Side-chain requirements of a minibinder against a universal stress protein

The site on this universal stress protein posed a problem of mixed chemistry. Its helices and loops placed aromatic and aliphatic side chains among numerous glutamates, so a partner had to cover nonpolar surface while accommodating the negative charge beside it. A 93-residue minibinder, which met the site with two helices, was varied by mutation, and each mutant was compared with the parent, meaning the best design up to that point. All structures and effects on binding were computed from modelled interfaces, and none was measured.

Target sequence: MTILAAIGEEQHSQHVVSVAYDLAETYGETLVALHVVPKEEFNEHKEAIRATPGYAHFSLDQEESSGAEFAQRVVEESLDDFDRDTVEPRGRVGTPADKILAEAEYIDARFVVIGAKHRSPVGKALFGSTAQKVLLNSDYPTVTTADN

Starting binder sequence: GEEEEEELVESYEELFIKILNKYDDDDDDDDDDDDFMFRHRVVLLRDLVADLVKKNSDITKEALLKAARRLLKKNPSSRTIIAVISLLEVILQ

Predicted complex (target, then binder):
């Protein structure tokens, strides 16, 4: 089994990565660090790139590869001195909540780790639409994190 | 010829600007998670620039310098300045 961290959906990605990495070490498992590029973003990138001479073909795989590279950079920014073999960055293109849920199933996640958007003045965590959809629809244990 | 090269320079320049400044990057809008999307676009563009340098090194360098000049023209945002520096690093290697 594997720990899944959703990256770039909330302003708390550093905390999400930190909590998820601690879980991965505790269970002796890998951490999949997932960034989902919205389909609208991919379509706009593809349109611009394919209009450029020599780039008639820009693929889903290329976008997902750059998304994985971005996820790796976020992990590196979030963790001091970590075991790089523990972390597998991944990129997907689609609707963020749907792809997080699909990835959790694909890897048979032990935990899905997501962040809260912010806290209200009375200390209650507020969740963005992606986090709400994941919490409501996950068949896997889901850990939420919030900063102070 | 020279006309073809100038057209390539212009095409590469417009690609670089379009990826970074998708729409009017009017800053004061709802920027909650936009910084992560912008940072991903910078990563994508670095890969594209590296690939283009292999194909047309001089054309790519000229196009990137022209795009940088336009992006930094007046009161560029901090994230735009960082992005331009990051992209220029690719052509210095």
């Amino acid at each position: 089994m594997t720990i899944l961290a959703a990256i770039g959906e909330e302003q708390h990605s550093q905390h999400v990565v930190s909590v998820a990495y601690d879980l991965a070490e505790t269970y002796g498992e890998t951490l999949v660090a997932l960034h989902v590029v919205p389909k609208e973003e991919f379509n706009e990138h593809k349109e611009a790139i394919r209009a450029t001479p020599g780039y008639a073909h820009f693929s889903l795989d290329q976008e997902e590869s750059s998304g994985a590279e971005f996820a790796q950079r976020v992990v590196e920014e979030s963790l001091d001195d970590f075991d790089r073999d523990t972390v597998e960055p991944r990129g997907r293109v689609g609707t963020p909540a749907d792809k997080i849920l699909a990835e959790a199933e694909y890897i048979d996640a032990r935990f899905v780790v997501i962040g809260a958007k912010h806290r209200s003045p009375v200390g209650k965590a507020l969740f963005g639409s992606t986090a709400q959809k994941v919490l409501l629809n996950s068949d896997y244990p889901t850990v939420t994190t919030a900063d102070n | 010829g020279e006309e073809e090269e100038e057209e390539l320079v212009e095409s590469y320049e417009e690609l670089f600007i379009k990826i970074l400044n998708k729409y009017d990057d009017d800053d004061d809008d709802d920027d909650d998670d936009d910084d992560f999307m912008f940072r991903h676009r910078v990563v994508l563009l670095r890969d594209l620039v590296a690939d283009l340098v292999k194909k047309n090194s001089d054309i790519t360098k000229e196009a990137l310098l022209k795009a940088a000049r336009r992006l930094l023209k007046k009161n560029p945002s901090s994230r735009t300045i960082i992005a331009v520096i990051s992209l220029l690093e690719v052509i210095l290697q």

The K22M mutation replaced a lysine in the binder's first helix that formed salt bridges with the target's Glu41 and Glu44. When introduced, it had no predicted effect on binding and was not kept. The methionine lay against target Glu44 and His45, and binder Arg41 also lost its bridge to Glu41. New packing, including binder Tyr23 against Glu41, may have compensated for the missing charge pairs.

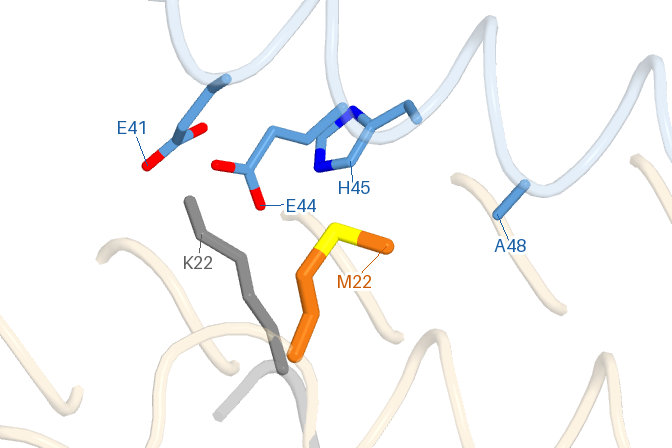
K22M beside target Glu41, Glu44, His45 and Ala48, with the old side chain gray, the new one orange and the target's residues blue. The close-ups each come from a single predicted structure, whose polar contacts are dashed; the text counts only contacts that most of the models share.

In the same helix, I19S altered an isoleucine that rested on the target's His45. This mutation greatly weakened the predicted interaction and was discarded. No reliable bound arrangement emerged, so new contacts could not be assigned. A small, polar serine presumably could not supply the nonpolar cover that isoleucine had given the histidine ring.

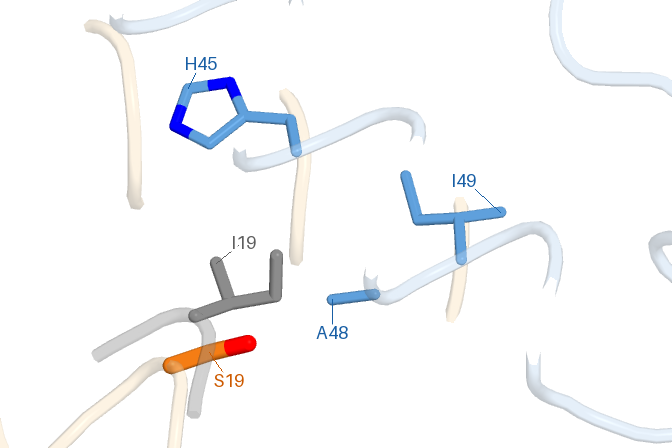
I19S, laid onto the parent's pose, with target His45, Ala48 and Ile49.

L52F changed a leucine in the binder's second helix that packed against the target's Tyr55. With this mutation, expected affinity decreased sharply, and the parent was retained. The mutant could not be placed on the target with confidence. Since both residues are hydrophobic, the likelier difficulty was shape, the broad and rigid phenyl ring being hard to fit beside the tyrosine.

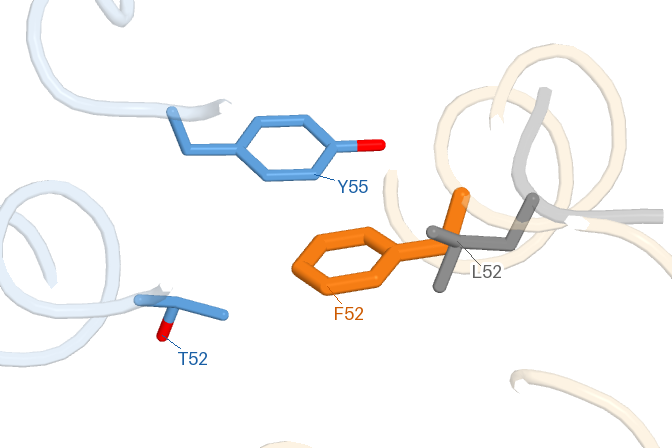
L52F with target Thr52 and Tyr55.

H40F and L48F were made together in the second helix. His40 had touched target Val37, Ser66 and Phe70 and hydrogen-bonded to Ser66, while Leu48 had contacted Ile49 and Tyr55. For this mutant, predicted affinity fell far below the parent's, and neither mutation was kept. Its position on the target was uncertain. Loss of the histidine's polar group or crowding at position 48 could have been responsible, but the pair did not distinguish them.

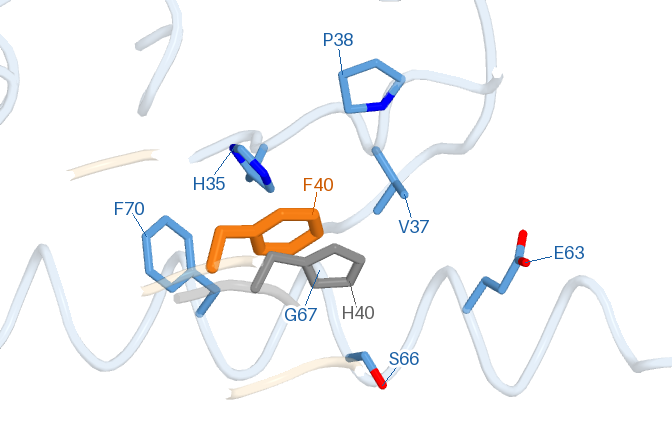
H40F, from the H40F/L48F mutant, with target Val37, Ser66 and Phe70 among the surrounding residues.

Another mutant combined V9A, at a first-helix valine with no persistent target contact, and D33K, at a second-helix aspartate that grazed target Gly8, Glu9 and Glu10. With both mutations, the complex was predicted to form more readily, and this mutant became the parent. Neither new residue held a steady contact. Elsewhere, binder Tyr23 and Arg41 gained hydrogen bonds to target Glu41 and His45, respectively, and binder Leu44 reached Ile49. Exchanging a negative charge for a positive one near the glutamates may have eased repulsion, although neither mutation was tested alone.

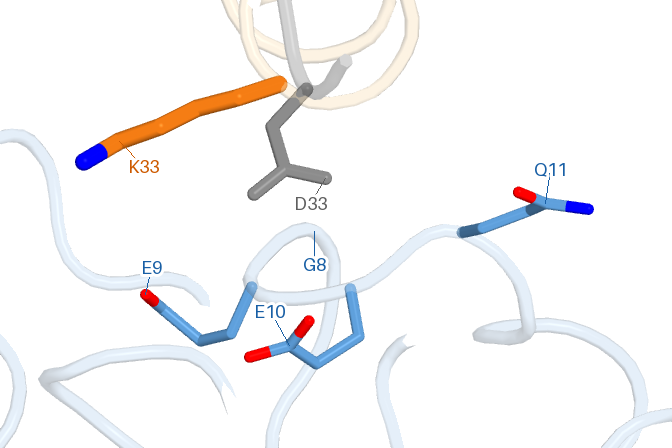
D33K, from the V9A/D33K mutant, with target Gly8, Glu9, Glu10 and Gln11.

D32E lengthened a second-helix aspartate that lay against the target's Gln11. Introduced into the new parent, it made no difference to predicted binding and was set aside. The glutamate touched the same glutamine, suggesting that this position had room for an extra methylene group but no use for it.

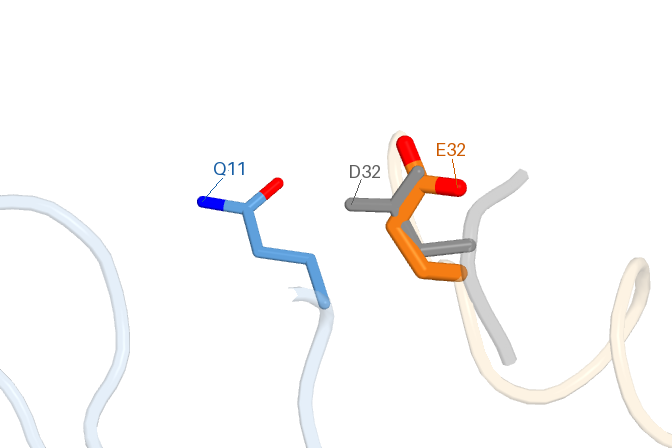
D32E with target Gln11.

L52M returned to the binder leucine that packed against target Tyr55. This mutation strengthened the predicted interaction and was carried forward with V9A and D33K. Methionine preserved the packing and added a backbone hydrogen bond with Tyr55. Its unbranched, flexible chain probably settled against the ring in a way that branched leucine managed less well and rigid phenylalanine could not.

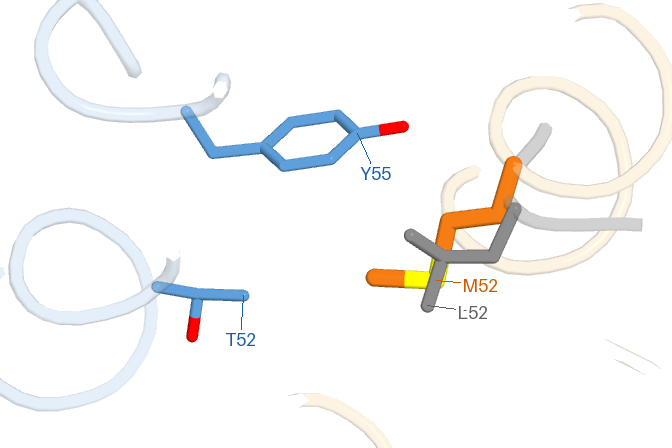
L52M with target Thr52 and Tyr55.

M37K placed a positive charge in the second helix, where methionine had packed on the target's Glu41. Expected affinity stayed put, and the parent was unchanged. The lysine leaned on Glu41 without forming a salt bridge, while binder Lys22 lost its bridge to that residue and its packing on Glu44. Simply adding charge near a carboxylate therefore appeared to offer little.

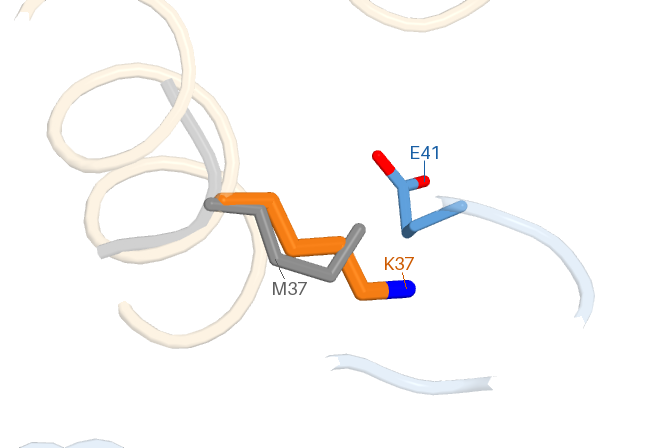
M37K with target Glu41.

D32E was then tried in the parent carrying Met52, where binder Asp32 both touched and hydrogen-bonded to target Gln11. For this mutant, predicted affinity stayed level, and the aspartate was retained. Glutamate kept the packing but not the hydrogen bond, and binder Asp51 gained packing on Tyr55. The bond to Gln11 seemed to contribute little.

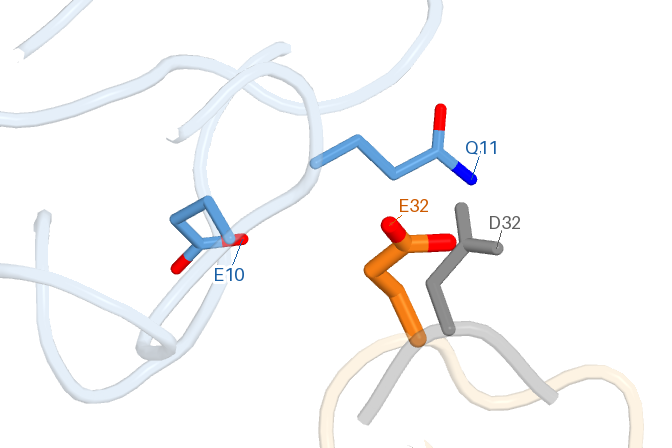
D32E in the Met52 parent, with target Glu10 and Gln11.

Y12L and K18G together altered the first helix, where Tyr12 had rested on target Thr52 and Lys18 on Ala48. The complex was predicted to form much less readily, and both mutations were dropped. Neither replacement maintained a target contact. Binder Leu8, Leu15 and His40 also lost packing on Pro53, Thr52 and Ser66, respectively, although Ile19 gained Ala48. The shorter side chains may have loosened the helix's hold, and glycine may have destabilized the helix itself, but the two contributions were not separated.

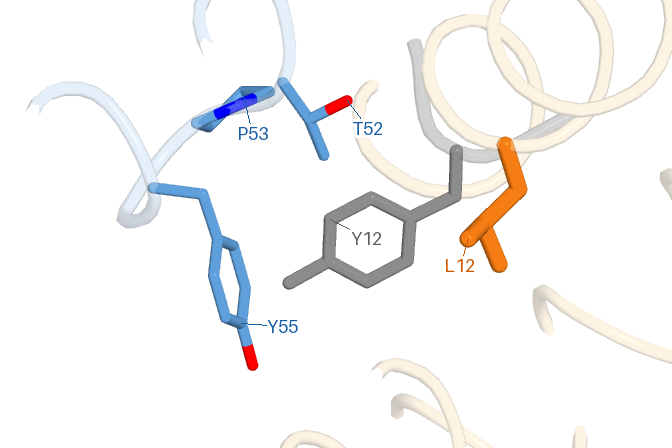
Y12L, from the Y12L/K18G mutant, with target Thr52, Pro53 and Tyr55.

F36V and L48V reduced two hydrophobic residues of the second helix. Phe36 had covered target Gly8, Ser13, Phe70 and Val74, and Leu48 had packed on Ile49 and Tyr55. Introduced together, they had no appreciable effect on predicted binding and were not adopted. Val36 retained only Gly8 and Phe70, Val48 merely brushed its former partners, and binder Asp51 gained packing on Tyr55. The full bulk of the original residues was apparently dispensable.

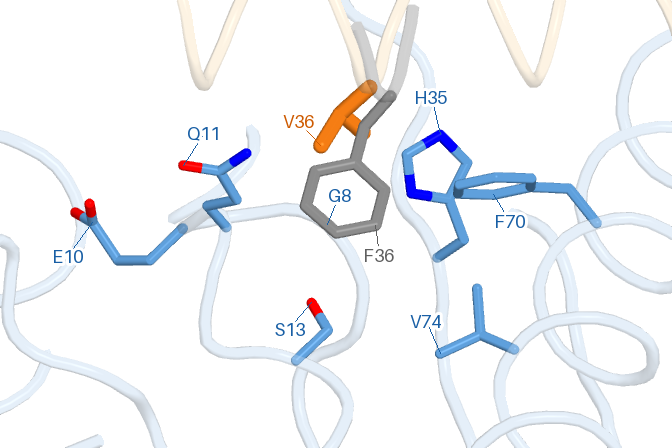
F36V, from the F36V/L48V mutant, with target Gly8, Ser13, Phe70 and Val74 among the surrounding residues.

L48V was also made alone, shortening the leucine that contacted target Ile49 and Tyr55. It left the predicted interaction essentially as it was, so leucine remained. Valine again made only glancing contact, and binder Asp51 again packed on Tyr55, perhaps making up for the loss.

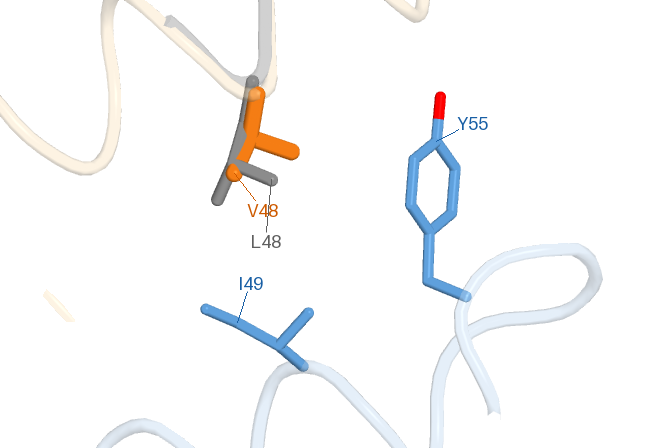
L48V with target Ile49 and Tyr55.

H40Y replaced the binder histidine that packed on target Val37, Ser66 and Phe70 and hydrogen-bonded to Ser66 and the backbone of Gly67. With tyrosine there, expected affinity held steady, and the mutation was not kept. The ring retained that packing, extended to His45, Glu63 and Gly67, and hydrogen-bonded instead to the side chain and backbone of Glu63. Binder Asp47 took up a bond to Ser66, while Leu44 lost contact with Ile49. One polar network seemed to substitute for another. Ring size at position 40 was thus an unlikely explanation for the H40F/L48F result, leaving the lack of a polar group or the bulk of Phe48 as candidates.

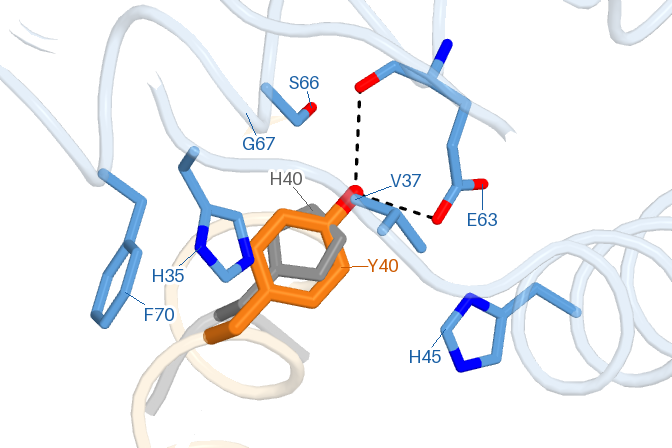
H40Y with target His35, Val37, His45, Glu63, Ser66, Gly67 and Phe70.

R41Y exchanged a second-helix arginine that formed a salt bridge with target Glu41 and lay against His45. For this mutant, predicted affinity fell, and arginine was retained. Tyrosine still touched His45 but could not pair with the carboxylate, and binder Ile19 and Lys22 lost packing on His45 and Glu44, respectively. Because the same bridge had vanished in K22M without a predicted penalty, disturbance of the neighboring packing probably contributed alongside the lost charge.

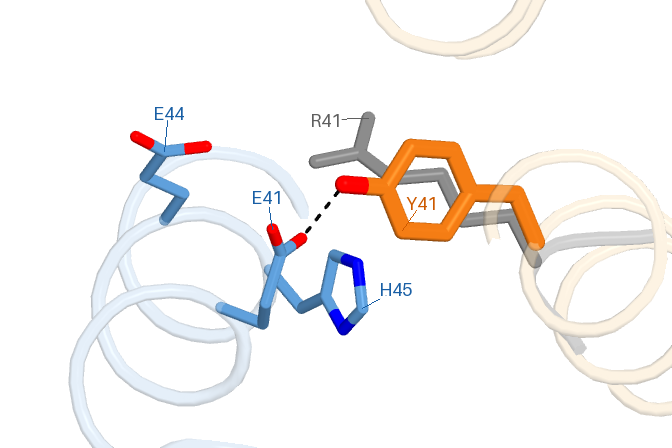
R41Y with target Glu41, Glu44 and His45.

D35N, at a second-helix aspartate with no steady target contact, was paired with F36V, at the phenylalanine covering target Gly8, Ser13, Phe70 and Val74. The complex was predicted to form about as readily as the parent's, and neither mutation was taken forward. Asn35 likewise made no lasting contact, and Val36 again kept Gly8 and Phe70, supporting the inference that a smaller hydrophobic residue sufficed there.

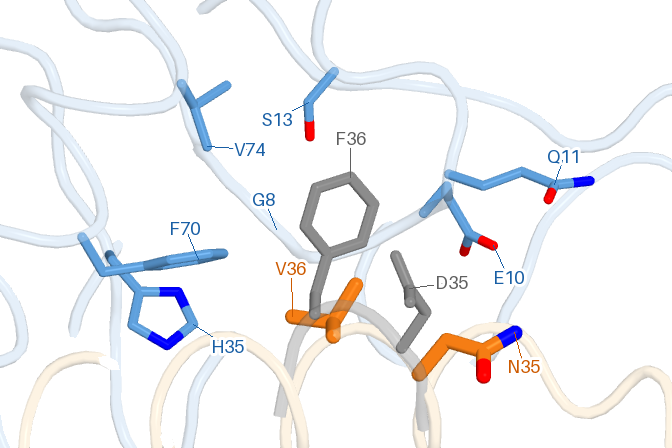
F36V and D35N, with target Gly8, Ser13, Phe70 and Val74 among the surrounding residues.

The best design overall carried V9A, D33K and L52M. Its interface was modelled with confidence, and its predicted binding was far better than that of the starting design.

Final binder sequence: GEEEEEELAESYEELFIKILNKYDDDDDDDDDKDDFMFRHRVVLLRDLVADMVKKNSDITKEALLKAARRLLKKNPSSRTIIAVISLLEVILQ

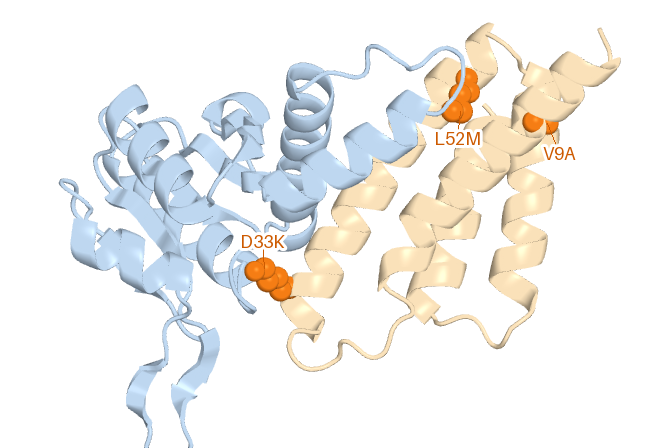
The final complex, with the target pale blue, the binder pale orange and the side chains that differ from the start as orange spheres.

Taken together, the predictions favored well-fitted nonpolar cover over the target's surface from His45 to Tyr55. On the binder, this meant isoleucine at position 19 against His45, flexible methionine at 52 against Tyr55, and retention of Tyr12 and Lys18, which were tested only jointly. Leu15 and Leu44 also packed on this surface but were never varied. Arginine was preferred to tyrosine at 41, beside target Glu41 and His45, and a ring capable of hydrogen bonding, histidine or tyrosine, suited position 40. Ala9 and Lys33 were favored as a pair, possibly because an acidic residue near the target's Glu9 and Glu10 was removed.

Binder positions 22, 32, 35, 36, 37 and 48 accepted the methionine, glutamate, asparagine, valine, lysine and valine tried there, respectively, without predicted gain. The predictions argued against serine at 19, phenylalanine at 52, tyrosine at 41, paired phenylalanines at 40 and 48, and shortening residues 12 and 18 together. Fit against His45 and Tyr55 appeared to matter more than added bulk or a greater number of contacts.